A methionine at the start of a helix, flanked by glycines, was the most distinctive feature of the binding site on urocanate hydratase from Enterobacteriaceae. Beyond it ran a helical surface of alanines and leucines, with aromatic residues to either side. All structures and outcomes described here were predicted by computation, and none was measured in an assay.

The target sequence was: MSGRWVLTAGLGGMGGAQPLAATLAGACSLNIECQQSRIDFRLRTRYVDEQATSLDDALARIEKYTREGKAVSVALCANAADVVPELVKRGVRPDLVTDQTSAHDPLHGYLPSGWRWEEYQAKAASDPQGTVQAAKRSMAKHVQAMLAFSEMGVPTFDYGNNIRQMAKEMGVENAFDFPGFVRPISARFSVGGSAHSVG

The starting minibinder, 89 residues long, was: DDDEDDNLPLEGLTPEELRRRVKRILLRHFRRWARFMLEILNASGRSRRFSEREMRRAIRRFLRIFARAFDRLYDHDRDDFEAEVRALQ

The two are predicted to dock like this:
């Protein structure tokens, strides 16, 4: 049976659960994560089944497994701000696009496009404002690509990780045109923030 | 313990109390995520839906796998897990 597949990013914390959720629902997933150590741990715990060696290899695996009706989770060590726009450019069409990167923490949680991980930690210490701006510009690229998928008719949402707000702050005025998952939030702290954008 | 308010602050806890509270909060949130993801993926891929029994079984398996992963990952990813709880509060 031909299956469906999910494009997502972020394998830290709650994001580490996304590939298993997709697999249990009978779907393949492509999971973009910039830290190899997080991928290694997910492979050892079997939350992620395989790691691809390149974007082309990842897409070939996903195509094969969906055609075979298998549910396989595939990780790719890369930057989502580079990969997600590239997939739009290629005209690749996933069945669902989500995001669970640590976008809420631009200083430490989202590697700017073009940076090495070692560079990120050093620049976060020496130039925190410049680092935050670079991370938010990269999140803007990511969100613009998610908007493009949404305009193609692909179901697209974030998991309430604040990525849409970060992109809007960097000039993506329509960042909230795709919905977000409404997280349970205490009535004491935050009610109805981005929740009104859920479709 | 099911009546405990998930909005209690994380400050002033022993390391073991903090671990237990973070795990409890994330498991409850994660249950909703698992059901939400499974319902969306099931609906988008097929004309048939999971029976309620099948859905409960999948969610129990999902939570069991998460709880095991939490126990193995917390010490390596502690800041990420705690930051997710703070974003929920």
């Amino acid at each position: 049976m031909s299956g469906r597949w999910v494009l997502t990013a972020g394998l830290g914390g709650m994001g580490g659960a996304q590939p298993l959720a997709a697999t249990l629902a009978g779907a393949c997933s492509l999971n973009i994560e910039c830290q190899q150590s997080r991928i290694d741990f997910r492979l050892r715990t079997r939350y992620v089944d395989e790691q691809a060696t390149s974007l082309d290899d990842a897409l070939a695996r996903i195509e094969k497994y969906t055609r075979e009706g298998k549910a396989v989770s595939v990780a790719l060590c890369a930057n989502a701000a580079d990969v997600v726009p590239e997939l739009v450019k290629r005209g690749v069409r996933p069945d669902l696009v989500t995001d669970q990167t640590s976008a809420h923490d631009p200083l430490h949680g989202y590697l700017p496009s073009g940076w090495r991980w070692e560079e990120y930690q050093a620049k976060a210490a020496s130039d925190p404002q410049g680092t935050v701006q670079a991370a938010k510009r990269s999140m803007a690229k990511h969100v613009q690509a998610m908007l493009a998928f949404s305009e193609m008719g692909v179901p697209t949402f974030d998991y309430g990780n604040n990525i849409r707000q970060m992109a809007k702050e960097m000039g993506v005025e329509n960042a909230f045109d795709f919905p977000g998952f409404v997280r349970p939030i205490s009535a004491r702290f935050s009610v109805g923030g981005s929740a009104h954008s859920v479709g | 313990d099911d009546d405990e308010d998930d909005n209690l602050p994380l400050e002033g806890l022993t390391p073991e109390e903090l671990r237990r509270r973070v795990k409890r909060i994330l498991l409850r949130h994660f249950r909703r995520w698992a059901r939400f993801m499974l319902e969306i993926l099931n609906a988008s891929g097929r004309s048939r839906r999971f029976s309620e029994r099948e859905m409960r079984r999948a969610i129990r398996r999902f939570l069991r796998i998460f709880a095991r992963a939490f126990d193995r990952l917390y010490d390596h990813d502690r800041d990420d897990f705690e930051a997710e709880v703070r974003a929920l509060q």

The binder met the target through its second and third helices, both of which touched target M14. Each trial compared a variant with the parent sequence, the best design up to that point. Below, target residues are labelled as such, and all others belong to the binder.

Trial 1 changed F to L at position 30 and A to I at position 58. F30, in helix 2, had rested on target M14 and A17, while A58, in helix 3, had no lasting contact. The variant was predicted to be far better able to bind. L30 kept target M14, and I58 reached target L24 and A25. The larger side chain plausibly covered a nonpolar patch beyond alanine's reach, although neither mutation was tested alone. Both were carried forward.

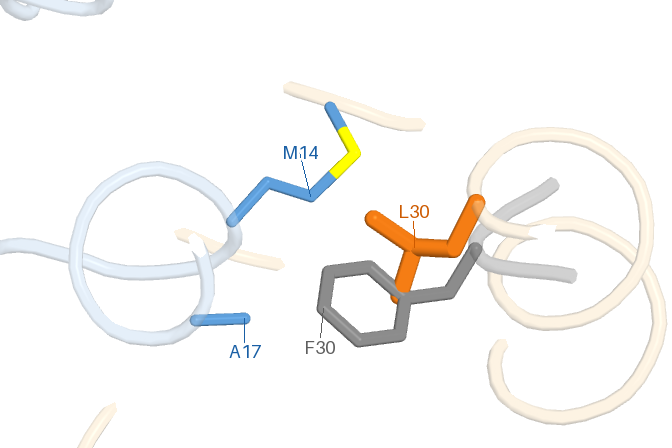
F to L at position 30 beside target M14 and A17, with the old side chain gray, the new one orange and target residues blue. Throughout, dashed lines are the polar contacts of just the one model drawn; the text counts only contacts that most of the models share.

Trial 2 combined H to I at position 29, F to V at position 66 and E to P at position 84. H29 had touched target M14 and F181, F66 had met target A17, and E84 had hydrogen-bonded to the backbone of target M14. The prediction, in summary, was a large setback. The binder shifted, that bond vanished, I29 lost target M14, and V66 only grazed target A17. Proline may also have distorted helix 3.

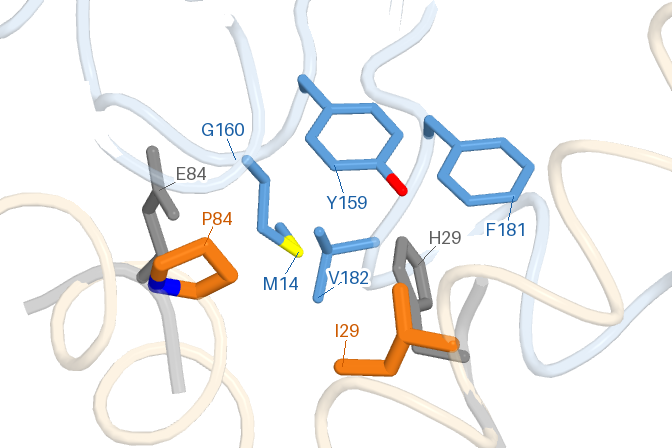
E to P at position 84 and H to I at position 29 near target M14 and F181, with the old binder overlaid on the new pose.

Trial 3 changed L to S at position 26, W to V at position 33 and S to G at position 47. In helix 2, L26 had touched target M14, and W33 had spanned target Q18, A21, Y159 and F181, hydrogen-bonding to the tyrosine. The backbone of loop residue S47 had bonded to target R4. When these mutations entered the parent sequence, predicted binding improved, and all were kept. S26 still met target M14, V33 retained target Y159 and F181, and G47 made only glancing contacts. H29 gained a bond to the backbone of target Y159, suggesting that less bulk let helix 2 settle differently.

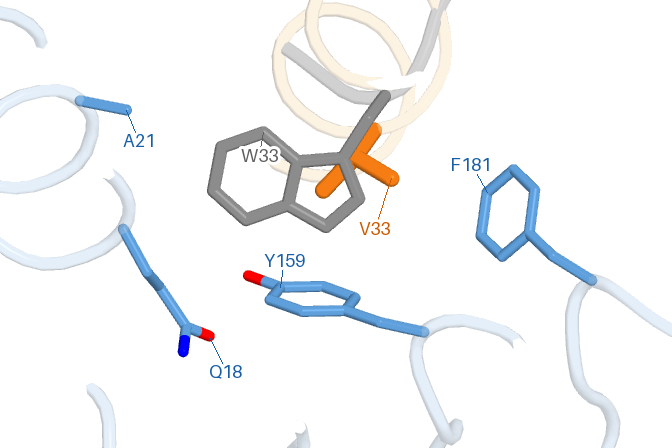
W to V at position 33 among target Q18, A21, Y159 and F181.

Trial 4 changed R to Y at position 72 and F to V at position 81, both in helix 3. R72 had lain against target T45, and F81 against target G13 and M14. The variant was expected to bind about as well and was not kept. Y72 added target F41, whereas V81 merely brushed target G13, so gain and loss may have cancelled.

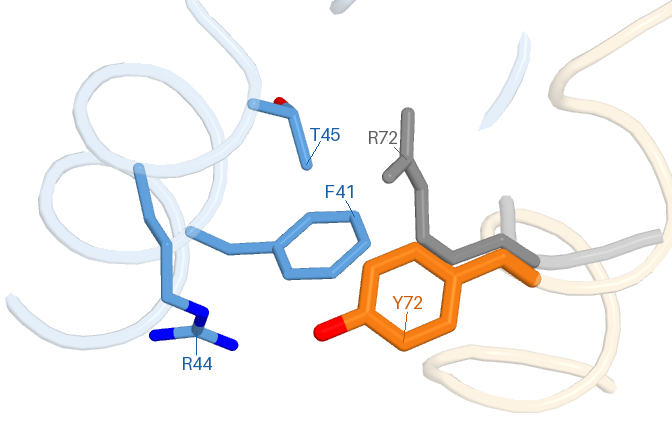
R to Y at position 72 near target F41, R44 and T45.

Trial 5 paired H to F at position 29 with D to E at position 77. H29 had contacted target M14, Y159 and F181, while D77 had bonded to the backbone of target G13 and formed a salt bridge with target R42. The computed result was a neutral change, and the parent sequence stood. Both replacements kept those partners, probably because a ring and a negative charge were conserved, although F29 made no hydrogen bond.

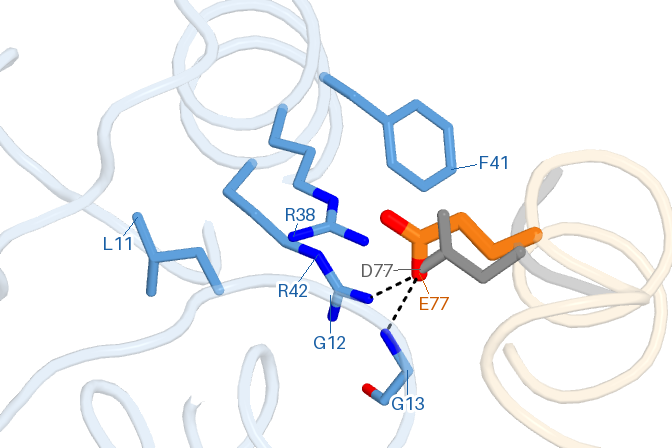
D to E at position 77 near target G13, F41 and R42.

Trial 6 changed G to Q at position 47 and H to W at position 76. G47 had skimmed the target's amino terminus, and H76, in helix 3, had leaned on target F41. With these mutations, modelled binding declined sharply. W76 still met target F41, but the binder moved and R46 lost its hydrogen bonds to target G3 and R4. Either a less flexible loop or the larger ring could have been responsible.

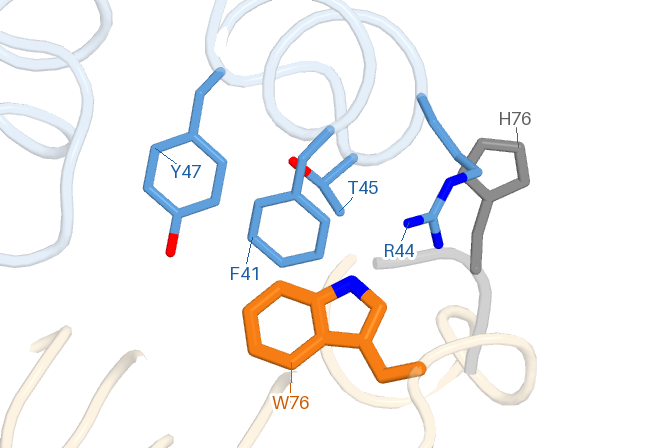
H to W at position 76 near target F41 and Y47, with the old binder overlaid on the new pose.

Trial 7 changed R to K at position 61, F to M at position 62 and F to W at position 66. From helix 3, R61 had touched target L24, F62 had covered target A17, L20, A21 and L24, and F66 had met target A17. The variant was predicted to be less able to bind. K61 kept its contact and W66 added target M14 and Y47, but M62 lost target A17 and L20. A flexible chain perhaps covered this surface less well than a flat ring.

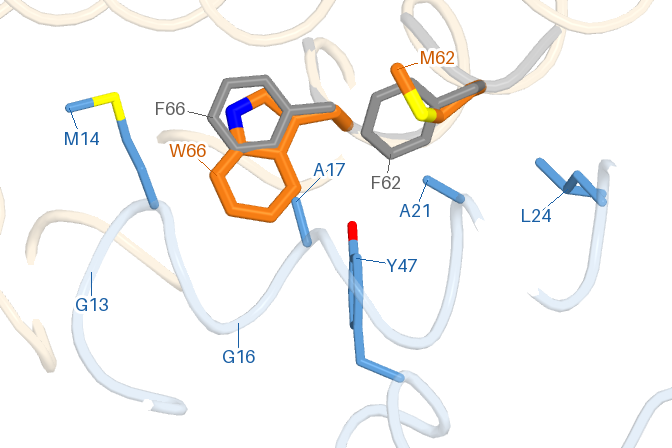
F to M at position 62 and F to W at position 66 near target M14, A17, A21 and L24.

Trial 8 combined L to V at position 41 with F to I at position 62. L41, in helix 2, had lain against target R4 and bonded to it through its own backbone, while F62 had stretched from target A17 to target L24. The predicted outcome was a large setback. V41 lost the hydrogen bond, and I62 lost target A17 and L20. Both residues branch near the backbone and may have fitted their helices poorly.

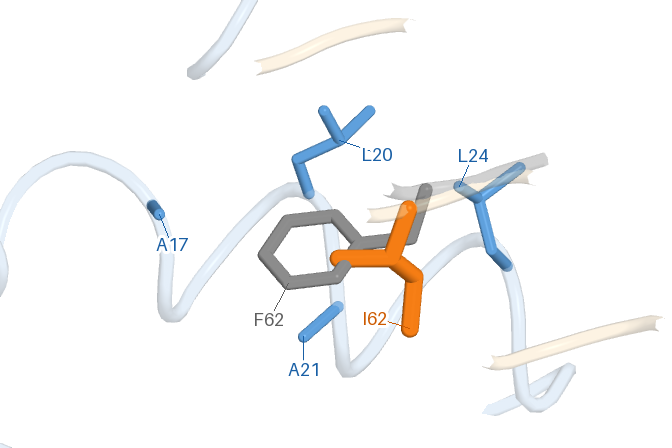
F to I at position 62 facing target A17, L20, A21 and L24.

Trial 9 changed M to R at position 37, F to R at position 66 and H to R at position 76. M37, in helix 2, had nestled among target A21, A22 and L96, with F66 on target A17 and H76 on target F41. Once the arginines were introduced, predicted binding fell steeply. The binder could not be placed reliably, so no new contacts could be read. The cost of burying charge against nonpolar surfaces was a likely cause.

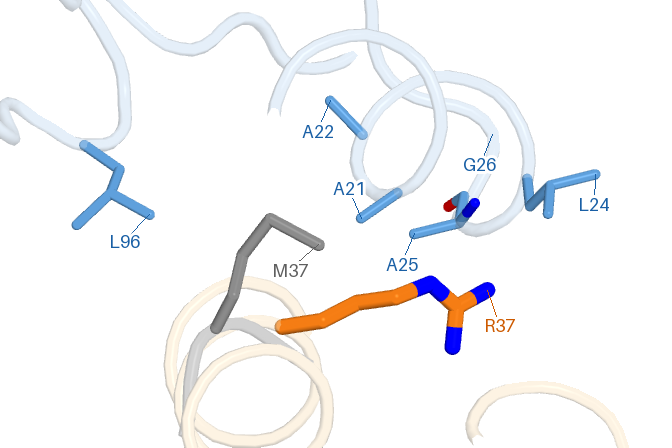
M to R at position 37 near target A21, A22 and L96, with the variant overlaid on the earlier pose.

Trial 10 changed R to Y at position 46 and A to T at position 87. Loop residue R46 had bonded to target G3 and R4 and paired with the charge of target D95, while A87 had contacted target H104 and R188. The variant was computed to be about as able to bind and was set aside. Y46 made no steady contact, and T87 touched target H104 and N161. The contacts did not explain why losing the arginine cost so little.

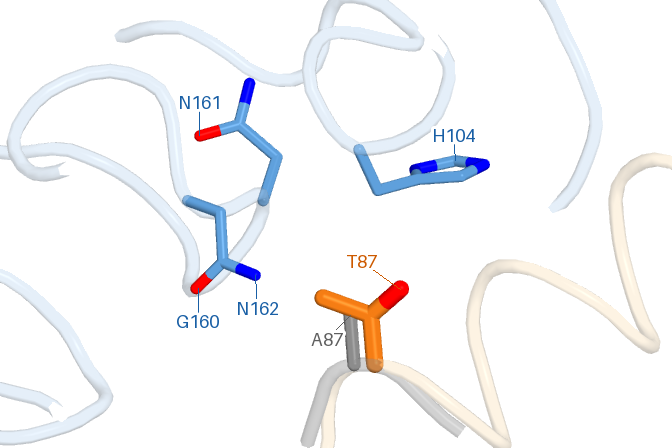
A to T at position 87 near target H104 and N161.

Trial 11 paired L to E at position 41 with Q to Y at position 89. L41 had engaged target R4, and the terminal Q89 had scarcely reached target R188. In summary, a large setback was predicted, and no dependable arrangement of the complex emerged. Glutamate was the likelier culprit, since it would bring a negative charge near nonpolar target A25 and acidic target D95.

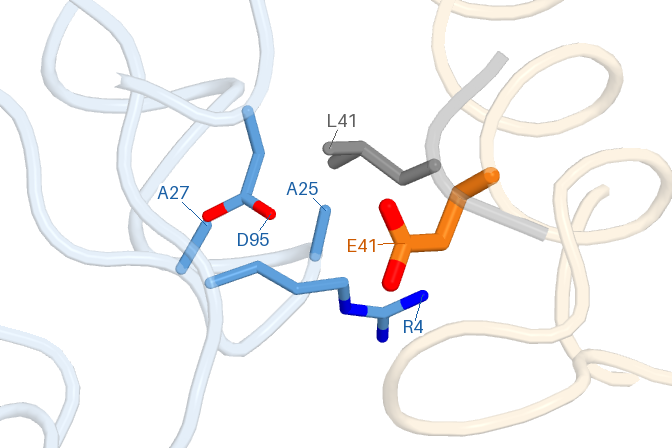
L to E at position 41 near target R4, A25 and D95, with the variant overlaid on the earlier pose.

Trial 12 changed R to I at position 32 and H to Y at position 76. R32, in helix 2, had rested on target F181, and H76 on target F41. When both were replaced, expected binding declined greatly. Those contacts survived and I32 added target I185, although R48 lost a backbone bond to target R4. This hardly explained so large a drop, but every replacement of H76 had accompanied one, hinting that histidine suited the position.

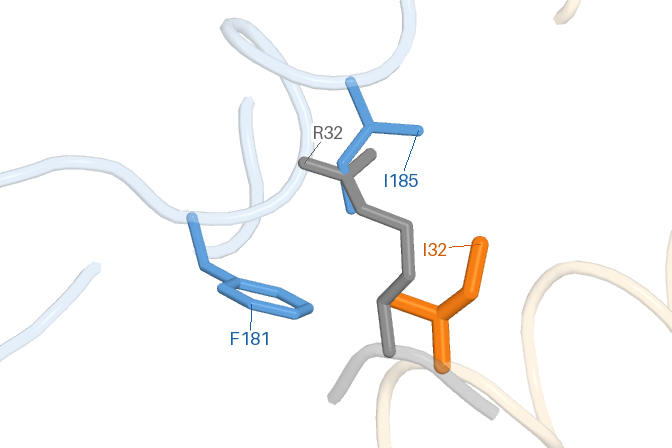
R to I at position 32 beside target F181 and I185.

Trial 13 changed L to Y at position 41 and R to T at position 72, whose partners had been target R4 and T45, respectively. The variant was predicted to bind about equally well, leaving the parent sequence in place. Y41 kept the backbone bond and also reached target A25, A27 and L96, while T72 switched to target F41. Position 41 apparently had room for a large uncharged ring.

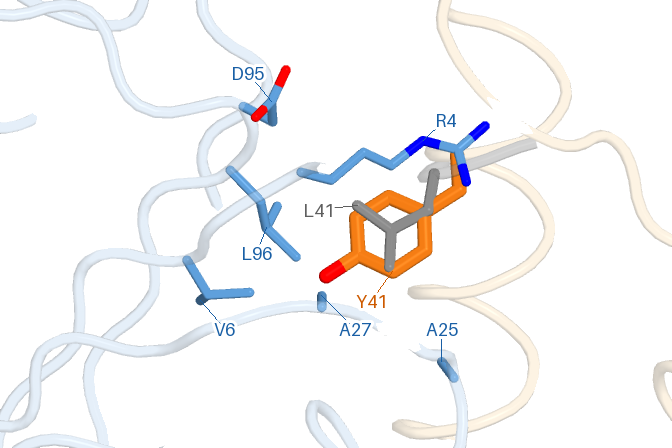
L to Y at position 41 among target R4, A25, A27 and L96.

Trial 14 combined F to V at position 36 with L to F at position 38, both in helix 2. F36 had touched target F157 and F181, and L38 had touched target A25. The modelled change was neutral, and neither mutation was kept. Each new residue met the same partners, suggesting that neither position demanded one exact size.

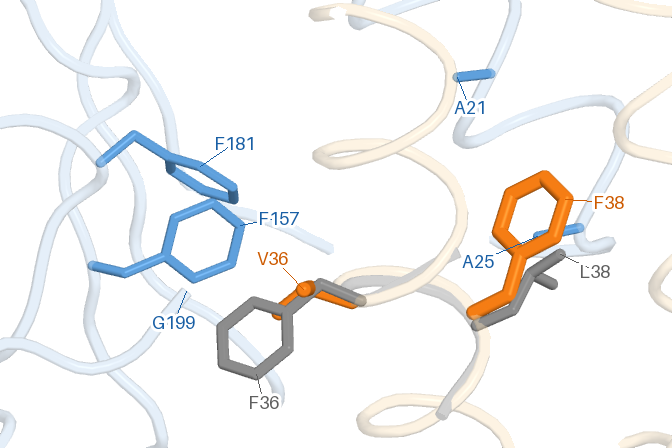
F to V at position 36 and L to F at position 38 near target A25, F157 and F181.

Trial 15 changed F to R at position 81 and E to D at position 84. Both old residues had lain over target G13 and M14. With these substitutions, computed binding declined. R81 lost target M14, while D84 kept the bond to that residue's backbone and added one to target H104. Both D84 and D77 lost target G13. Poorer packing here may have outweighed the new polar contacts.

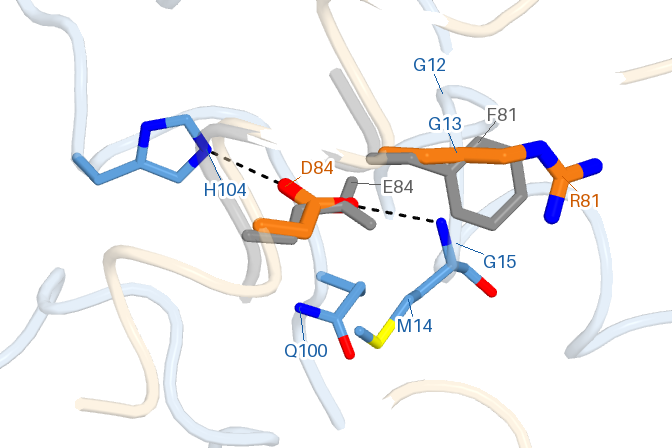
E to D at position 84 and F to R at position 81 near target G13, M14 and H104.

Trial 16 changed L to T at position 41 and D to E at position 77. L41 had contacted target R4, and D77 had held target G13 and R42. The variant was expected to be about as able to bind and was not adopted. E77 again preserved the salt bridge, while T41 only grazed target M1 and R4. The backbone bond at position 41 thus seemed dispensable, which pointed to position 62 as the likelier problem in trial 8.

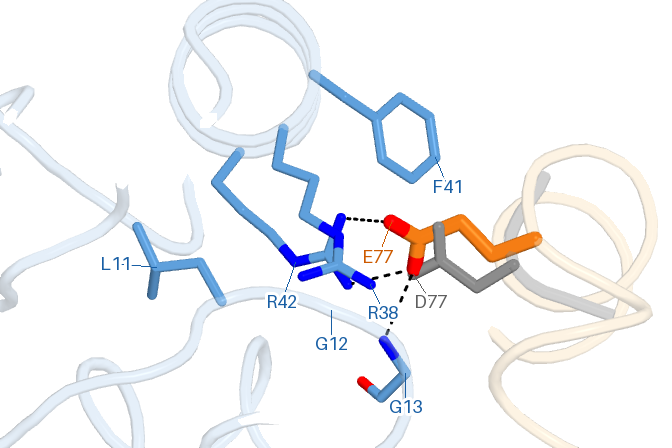
D to E at position 77 beside target G12, G13, F41 and R42.

Trial 17 changed F to N at position 36 and I to G at position 40. In helix 2, F36 had met target F157 and F181, and I40 had met target L96, P155 and F157. The prediction was an improvement, and both mutations were kept. N36 retained its partners and hydrogen-bonded to target Y159, while G40 made only faint contacts. H29 gained a bond to target Q100, and M37 reached target Q18. The amide's new bond or reduced crowding may have helped, but their effects were not separated.

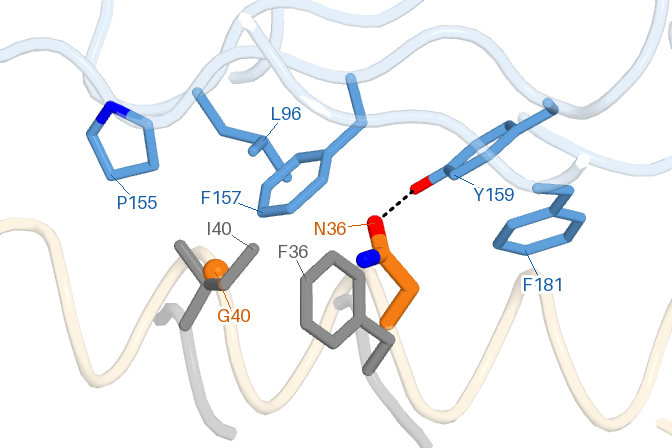
F to N at position 36 and I to G at position 40 near target L96, F157, Y159 and F181.

The best design combined the mutations of trials 1, 3 and 17 and was predicted to bind far better than the start, with a confidently modelled interface. Its sequence was: DDDEDDNLPLEGLTPEELRRRVKRISLRHLRRVARNMLEGLNASGRGRRFSEREMRRIIRRFLRIFARAFDRLYDHDRDDFEAEVRALQ

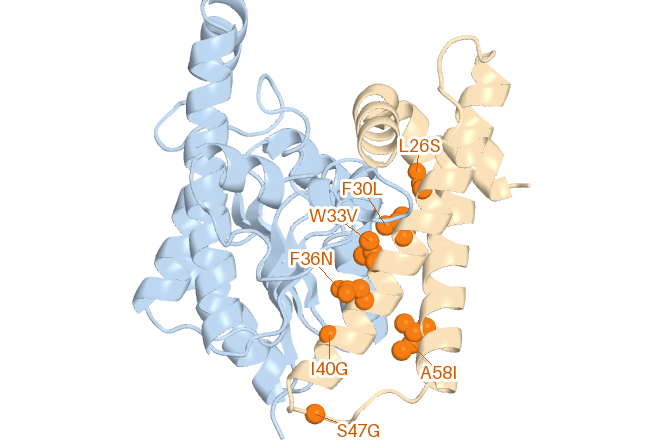
The whole final complex, with the target pale blue, the binder pale orange and side chains that differ from the start as orange spheres.

The predictions favored nonpolar cover for the target helix from M14 to A25, supplied by binder L30, M37, I58, F62 and F66, with phenylalanine preferred at the last two positions. Facing target F157, Y159 and F181, they favored smaller residues: V33, G40 and the hydrogen-bonding N36. Along helix 3, the preferred designs kept H76 against target F41, an acid at position 77 for target R42, and F81 and E84 over target G13 and M14. Because mutations always came in groups, these individual preferences remained inferences. The changes to avoid, by the same predictions, were charge at positions 37, 41, 66 or 81, proline at position 84, and replacement of F62 or H76.